The binder covers one face of a β-sheet in the target, a DUF503 domain-containing protein. Much of this surface is nonpolar, formed by Met1, Val3, Val5, Ala39, Ala41, Val59, Ile94 and Phe97, with Gly55 and Thr57 lying among them. Charge comes from residues such as Lys7 and Glu92 on the strands and Arg33 on a neighbouring helix.

Target sequence: MNVGVCKLTLRLPENQNLKGKRRVVKSLCERIRIKFNVAIAEVGNNDKWQVATLGITCVSNSNRQVEQALDQVISYIEVSRMDVEMVECEVEAISGF

Starting sequence of the 63-residue helical minibinder: GLSMEEEFEILEEMLDEMAKGASEKEEVNVAFSFYALYKRGNEEQRERVAKIGKRFLEIFLAQ

Predicted structure:
């Protein structure tokens, strides 16, 4: 069993208030939870209007599948949201459980 | 900062709370915490992280 973690920093350059950011982030996280077998939450920059840091966690029987699942989520974010710019992405996997 | 033992104790408490009913934020926080301990730990501490990781996986997959 393997555990993957992804720390994703997003910019919302056209967003103009904190309520708008929270709505976009909440909608994105809820959609990802429905489409993918991952846990996702905002883990930093909660008070910034144009920056969000998301944490994503998944589990699989292979390290490759963990990395593929996280890559699929990243790709989904990139293609489904034109109002969001991905600035930074850190992916790590731990095996041997 | 906290000592490694204090961080393990906090993580085990977080797992106990997660087992009672997890939010997705709790699942993410637990995973990042044991990952951080794994990176910093010696061989013995990494085996302790592996036990926590097995428990995490059991709880996560039961959701």
């Amino acid at each position: 069993m393997n555990v993957g973690v992804c720390k994703l920093t997003l910019r919302l350059p056209e967003n103009q208030n904190l309520k708008g950011k929270r709505r976009v982030v909440k909608s994105l996280c809820e959609r990802i939870r429905i489409k993918f077998n991952v846990a996702i939450a905002e883990v930093g920059n909660n008070d910034k209007w144009q920056v969000a840091t998301l944490g994503i966690t998944c589990v699989s029987n292979s390290n490759r599948q963990v990395e593929q699942a996280l890559d699929q989520v990243i790709s989904y974010i990139e293609v489904s949201r034109m109002d969001v710019e991905m600035v930074e992405c850190e992916v790590e996997a731990i095996s041997g459980f | 900062g906290l000592s490694m033992e204090e961080e393990f104790e906090i993580l085990e408490e977080m797992l106990d709370e997660m087992a009672k009913g997890a939010s997705e934020k709790e699942e993410v926080n637990v995973a990042f915490s044991f990952y951080a301990l794994y990176k910093r730990g010696n061989e013995e501490q990494r085996e302790r992280v592996a036990k926590i990781g097995k428990r995490f996986l059991e709880i996560f997959l039961a959701q």

Nothing here is measured in the laboratory; all structures and binding effects are computational predictions. Each step introduces mutations into the parent sequence, meaning the best binder so far, and is compared with it.

## Step 1: Phe32Ala/Ala50Gly

These mutations trim side chains in binder helices 2 and 3. The starting design cannot be placed reliably on the target, so what its residues touch is unknown. Judged against the parent sequence, the pair confers diminished predicted binding. The variant is no easier to place; lost nonpolar surface and glycine's tendency to loosen helices are both possible causes.

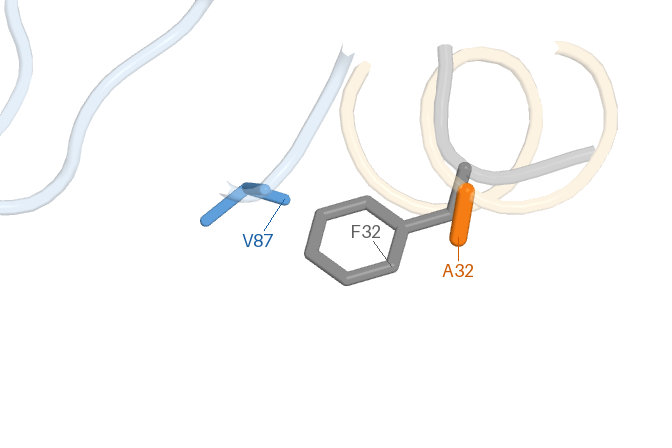
Phe32Ala near target Val87, with the old binder laid onto the new pose; the old side chain is gray, the new one orange and target residues blue. Here and below, any dashes link polar atoms that lie close in one sampled model; some don't hold up in repeat predictions, and the text doesn't count them.

## Step 2: Ala31Phe/Phe32Tyr

Two neighbours in binder helix 2, neither with known partners, gain a ring and a hydroxyl respectively. Once these mutations are made, the binder is expected to grip the target more loosely than the parent sequence does. No dependable structure emerges to explain why.

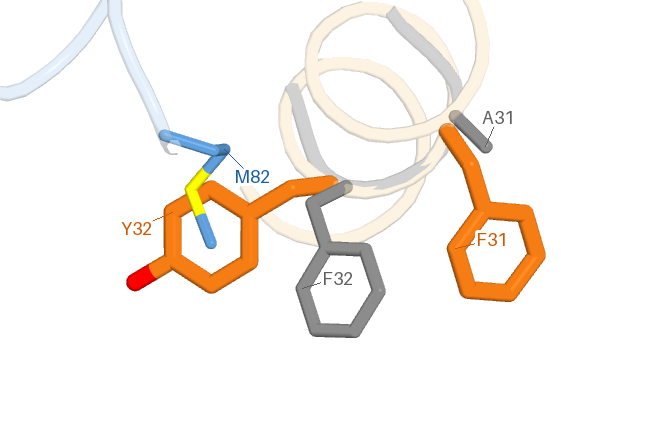
Phe32Tyr and Ala31Phe near target Met82, with the old binder laid onto the new pose.

## Step 3: Ala31Ser/Phe32Glu/Phe60Ile

The same neighbours become polar, while a ring in helix 3 gives way to a branched chain. Here the prediction is that binding is down. A charge at binder position 32 might suit a nonpolar sheet poorly, but the docking is too uncertain to confirm this.

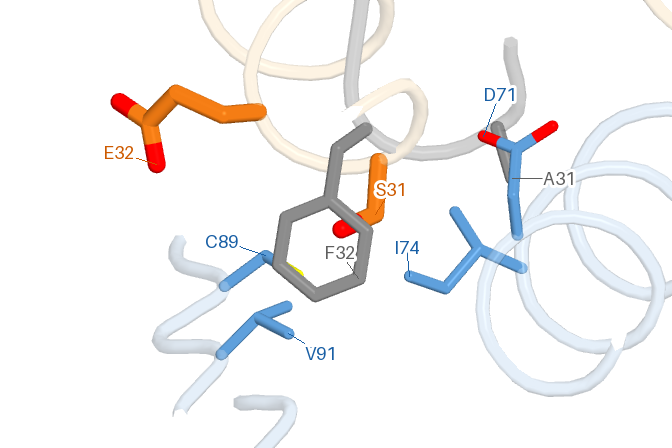
Phe32Glu and Ala31Ser with target Asp71, Ile74, Cys89 and Val91, the old binder laid onto the new pose.

## Step 4: Ala31Leu/Phe60Leu/Leu61Ile

All three positions stay hydrophobic and change only in size or shape. Carrying these mutations, the modelled complex appears less stable than that of the parent sequence. Contacts are unresolved both before and after, so the cause remains open.

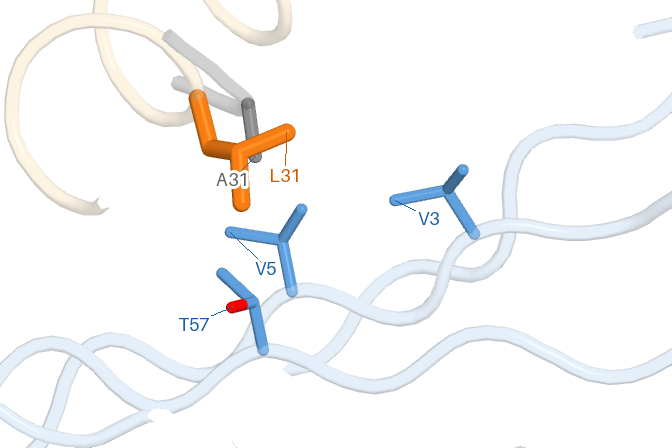
Ala31Leu with target Val3, Val5 and Thr57.

## Step 5: Val28Ser/Ala31Tyr/Leu57Ser

Serine replaces a hydrophobic residue in each of binder helices 2 and 3, and position 31 becomes aromatic. Relative to the parent sequence, the set is predicted to diminish binding. Placement is still doubtful, though serine would offer little to a nonpolar surface.

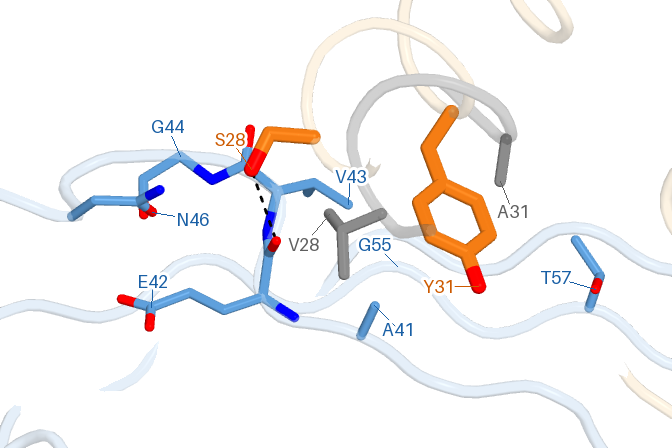
Val28Ser and Ala31Tyr near target Ala41, Val43, Gly55 and Thr57, with the old binder laid onto the new pose.

## Step 6: Ala31Leu/Lys54Tyr

Leucine at binder position 31 is now paired with an exchange of charge for a ring in helix 3. With both in place, the binder is predicted to hold the target less tightly than the parent sequence does. Its position remains unsettled. Each enlargement of Ala31 has accompanied a loss, which hints at limited room, although none is tested alone.

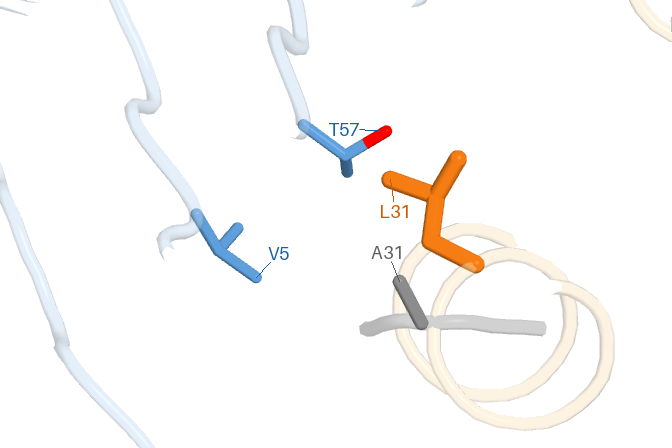
Ala31Leu with target Val5 and Thr57.

## Step 7: Glu27Asp/Phe32Val/Lys54Arg

Two mutations preserve charge, and the third removes the ring at binder position 32. The computed call is that binding is down. Without a trustworthy model of the complex, the loss cannot be traced to any one of them.

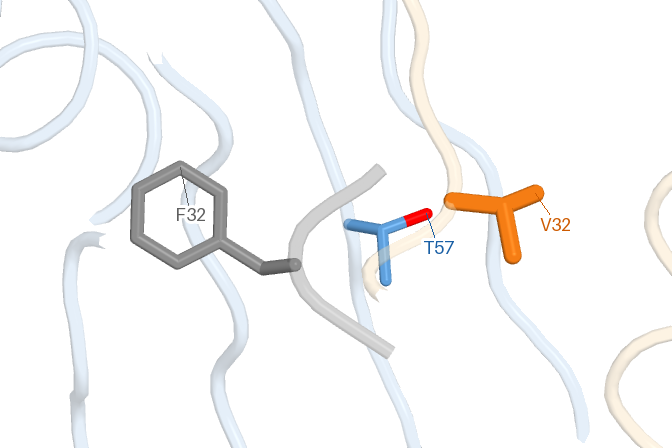
Phe32Val near target Thr57, with the old binder laid onto the new pose.

## Step 8: Phe32Tyr/Phe34Met/Phe56Trp

Three binder phenylalanines with unknown contacts become, in turn, more polar, more flexible and larger. The resulting complex appears less stable in the prediction than that of the parent sequence. No reliable contacts account for this, and the starting design remains the parent sequence.

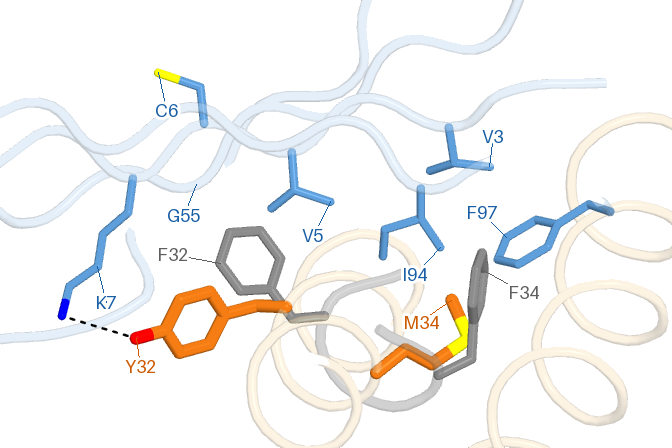
Phe32Tyr and Phe34Met with target Val3, Val5, Cys6, Lys7, Gly55, Ile94 and Phe97.

## Step 9: Glu24Asp/Leu57Thr

An acidic side chain in binder helix 2 shortens by one methylene, and a leucine in helix 3 becomes smaller and partly polar. Neither old residue has an established partner. Judged against the parent sequence, the pair confers greatly improved predicted binding, and it is carried forward.

The binder now adopts a well-defined position. Its Asp24 lies against target Arg33 and Ala39, forming a salt bridge with the arginine and a hydrogen bond to the backbone of target Ile40. Binder Thr57 rests against target Met1 and Val59. The shorter acid plausibly holds its carboxylate where both polar partners are within reach, and threonine may fit where leucine is too bulky. The two contributions cannot be separated.

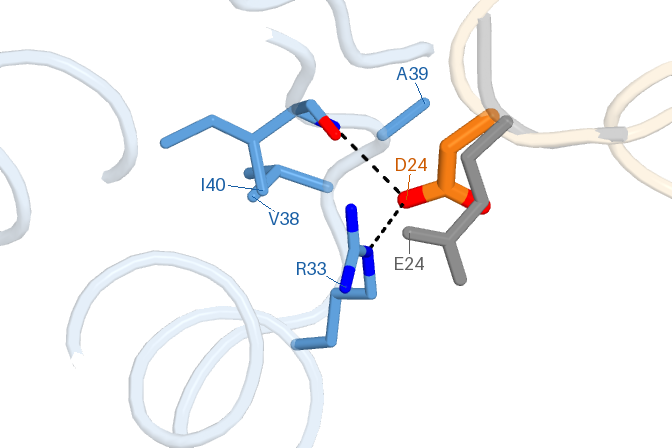
Glu24Asp with target Arg33, Val38, Ala39 and Ile40.

## Step 10: Asp24Leu/Lys25Trp/Tyr35Lys

In the parent sequence, Asp24 makes those polar links, Lys25 touches target Ala41, and Tyr35 covers target Val5, Glu92 and Ile94. Once all three are mutated, the binder is expected to grip far more loosely.

Binder Leu24 still touches target Arg33, but its side chain can form neither the salt bridge nor the hydrogen bond. Binder Trp25 and Lys35 keep their predecessors' neighbours, and Lys35 adds a salt bridge to target Glu92, while binder Tyr38 leaves target Ile94. The new ion pair apparently cannot make up for what is lost, probably above all at position 24.

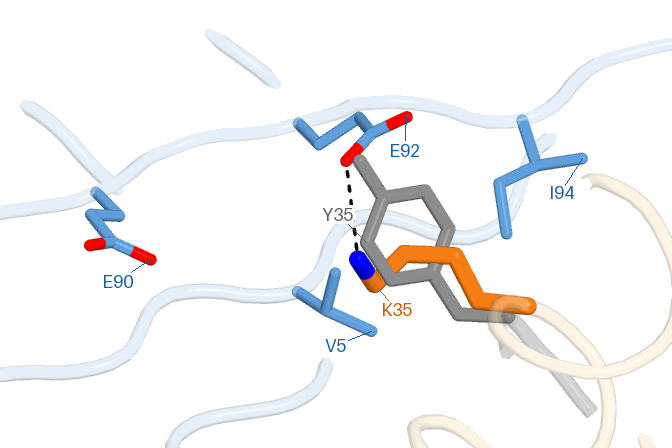
Tyr35Lys with target Val5, Glu90, Glu92 and Ile94.

## Step 11: Val28Ala/Glu44Arg/Thr57Leu

Binder Val28 sits over target Ala39, Ile40, Ala41 and Gly55. Binder Glu44 has no lasting partner on the target, and binder Thr57 meets target Met1 and Val59. The prediction for this set is that binding is sharply down.

The complex loses its defined arrangement. Alanine may underfill the space over the small target residues, and leucine at position 57 restores a feature of the poorly placed starting design. Either could contribute, as could the charge reversal.

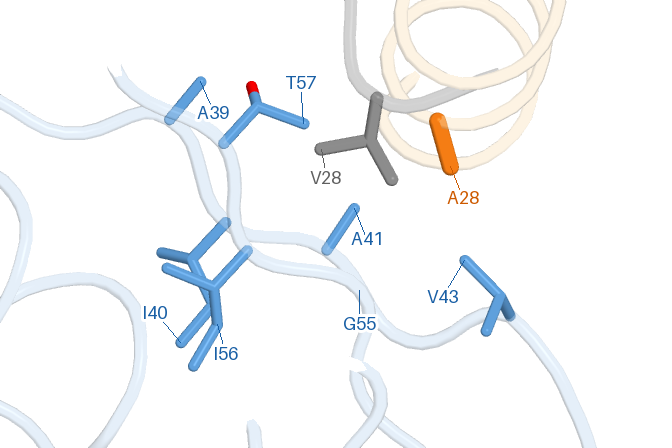
Val28Ala with target Ala39, Ile40, Ala41, Val43, Gly55, Ile56 and Thr57.

## Step 12: Asp24Trp/Phe32Gln

Binder Asp24 bonds to target Arg33 and Ile40, while binder Phe32 lies across target Val5, Cys6, Lys7 and Gly55. Carrying both mutations, the modelled complex appears far less stable than that of the parent sequence.

The variant cannot be docked with confidence. A likely reason is that it gives up a polar anchor and a hydrophobic one together. Glycine leaves a hollow in the face of a sheet, which a flat ring should cover better than a polar amide.

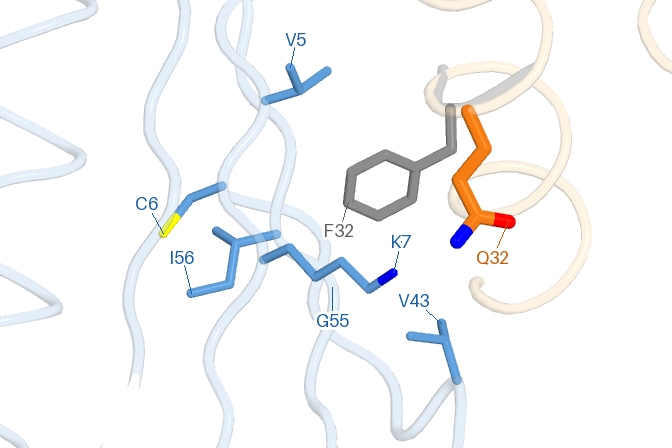
Phe32Gln near target Val5, Cys6, Lys7 and Gly55, with the variant laid onto the earlier design's pose.

## Step 13: Val28Tyr/Phe56Val/Leu61Phe

Binder Val28 occupies the patch around target Ala41 and Gly55. In binder helix 3, Phe56 touches target Val3 and Val59, and Leu61 touches target Met1 and Val59. Compared with the parent sequence, these mutations confer greatly diminished predicted binding.

The binder shifts on the sheet. Its Tyr28 reaches target Val43, Ile56 and Thr57, its Val56 meets target Met1, and its Phe61 meets target Val59, Ser60 and Asn61. Other contacts appear, including a hydrogen bond from binder Tyr35 to target Glu92, but binder Asp24 loses its backbone hydrogen bond and binder Lys25 leaves target Ala41. The larger rings may push the binder out of register, so that new contacts come at the expense of better ones.

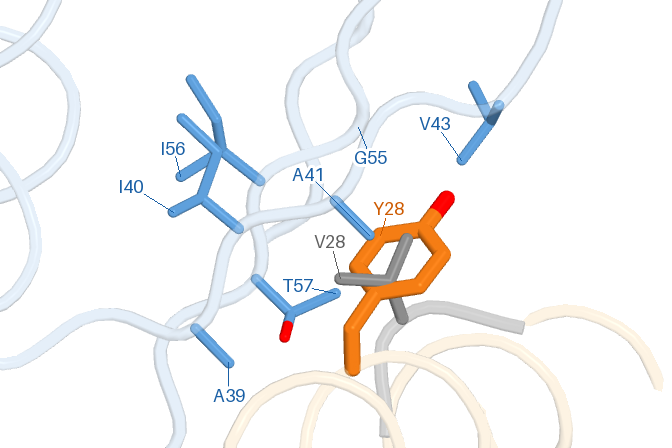
Val28Tyr with target Ala39, Ile40, Ala41, Val43, Gly55, Ile56 and Thr57.

## Step 14: Phe34Leu/Ala50Lys/Phe60Leu

Binder Phe34 contacts target Ile94 and Phe97, binder Ala50 grazes that same Phe97, and binder Phe60 spans target Thr57, Cys58 and Val59. After these mutations, the binder is expected to grip about as tightly as the parent sequence, which is retained.

Leu34, Lys50 and Leu60 only brush target Ile94, Phe97 and Val59 respectively, and binder Phe56 and Leu61 lose touch with Val59. So much contact shed at so little predicted cost suggests that neither ring is essential.

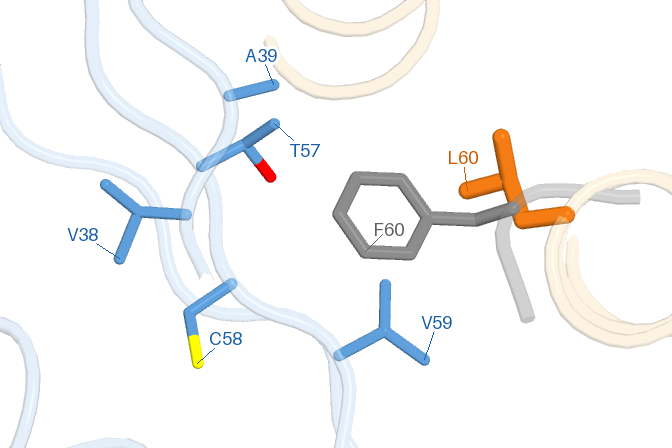
Phe60Leu with target Val38, Ala39, Thr57, Cys58 and Val59.

## Step 15: Tyr35Val/Ala50Lys/Phe60Val

Binder Tyr35 covers target Val5, Glu92 and Ile94; binder Ala50 and Phe60 begin as in the previous step. Here the computed call is that binding is up, and the variant becomes the parent sequence.

Binder Val35 keeps the tyrosine's neighbours, Lys50 settles against target Phe97, and Val60 touches target Val59. Binder Val28 and Phe32 now reach target Thr57, and binder Lys39 lies against target Glu92, although binder Phe34 and Phe56 leave target Phe97 and Val59 respectively. Compact side chains may let the helices sit closer to the sheet. Since Ala50Lys also appears in the neutral step 14, the valines seem the likelier cause, but neither is isolated.

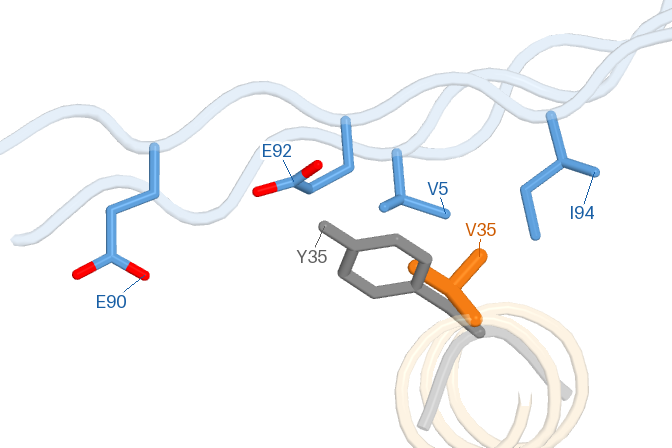
Tyr35Val with target Val5, Glu90, Glu92 and Ile94.

## Step 16: Phe32Trp/Lys39Ser

Binder Phe32 contacts target Val5, Cys6, Lys7, Gly55 and Thr57, and binder Lys39 forms a salt bridge with target Glu92. With this pair, the predicted complex appears less stable than that of the parent sequence.

Binder Trp32 stays on target Val5, Cys6 and Lys7 but misses Gly55 and Thr57. Binder Val28 also leaves target Thr57, and Ser39 makes no persistent contact. An oversized ring, the missing ion pair or both may be responsible.

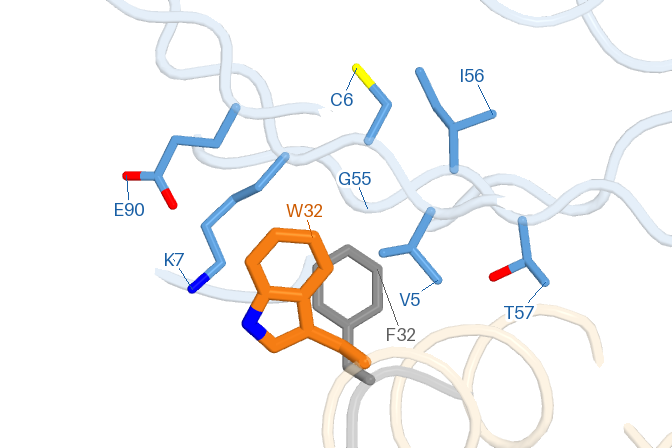
Phe32Trp with target Val5, Cys6, Lys7, Gly55, Ile56, Thr57 and Glu90.

## Step 17: Glu27Ile/Phe34Leu/Lys54Ile

Binder Glu27 lies against target Ala39, Phe34 against target Val3 and Ile94, and Lys54 against target Phe97. Judged against the parent sequence, the set confers improved predicted binding and is kept.

Both isoleucines retain their predecessors' partners, while Leu34 only skims target Ile94. Binder Thr57 gains contact with target Phe97, and binder Val28 and Phe32 lose target Thr57. These small changes do not clearly explain the gain. One inference is that isoleucine suits nonpolar partners better than the charged residues it replaces, which are costly to shield from water.

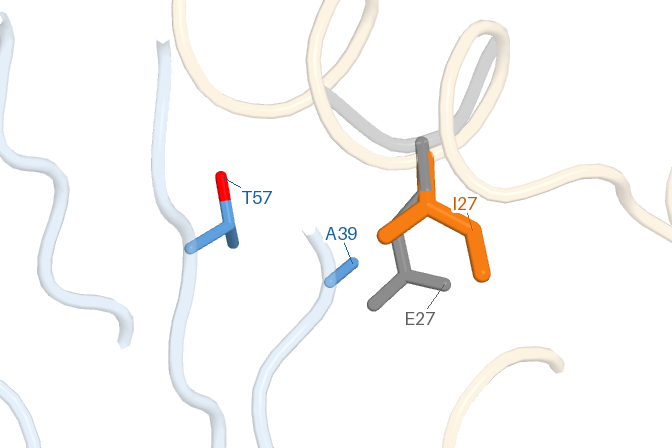
Glu27Ile with target Ala39 and Thr57.

## The resulting binder

The best design overall comes from step 17 and carries Glu24Asp/Glu27Ile/Phe34Leu/Tyr35Val/Ala50Lys/Lys54Ile/Leu57Thr/Phe60Val. It is predicted to bind far better than the starting design, with a confidently modelled interface.

Final sequence: GLSMEEEFEILEEMLDEMAKGASDKEIVNVAFSLVALYKRGNEEQRERVKKIGIRFTEIVLAQ

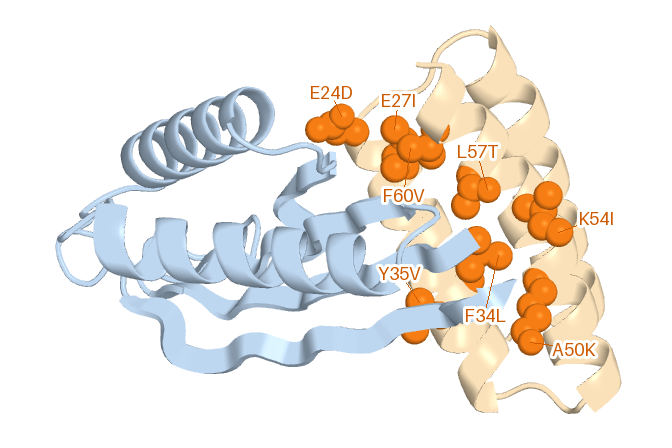
The whole final complex, with the target pale blue, the binder pale orange and the side chains that differ from the start as orange spheres.

The predictions favor a binder that lays two helices across the nonpolar sheet, with charged anchors flanking the contact along helix 2. At one end, a short acid, Asp24, engages target Arg33 and the Ile40 backbone; at the other, Lys39 pairs with target Glu92. Between them, the favored binder residues are a compact Val28 over target Ala39 to Ala41, a small Ala31 against target Thr57, a Phe32 ring over target Val5 and Gly55, and Val35 beside target Ile94. Binder Ile27 and Tyr38 extend this surface.

On helix 3, the models favor Phe56 against target Val3, and modestly sized Thr57, Val60 and Leu61 around target Met1 and Val59, while binder Lys50 and Ile54 meet target Phe97. Rings at binder positions 34 and 60 appear dispensable.

The predictions disfavor removing either charged anchor, enlarging Ala31, replacing Phe32, making Val28 smaller or much larger, and returning binder position 57 to leucine. Because every step combines mutations, each of these preferences is an inference. Together they suggest that this target rewards a close fit more than added bulk.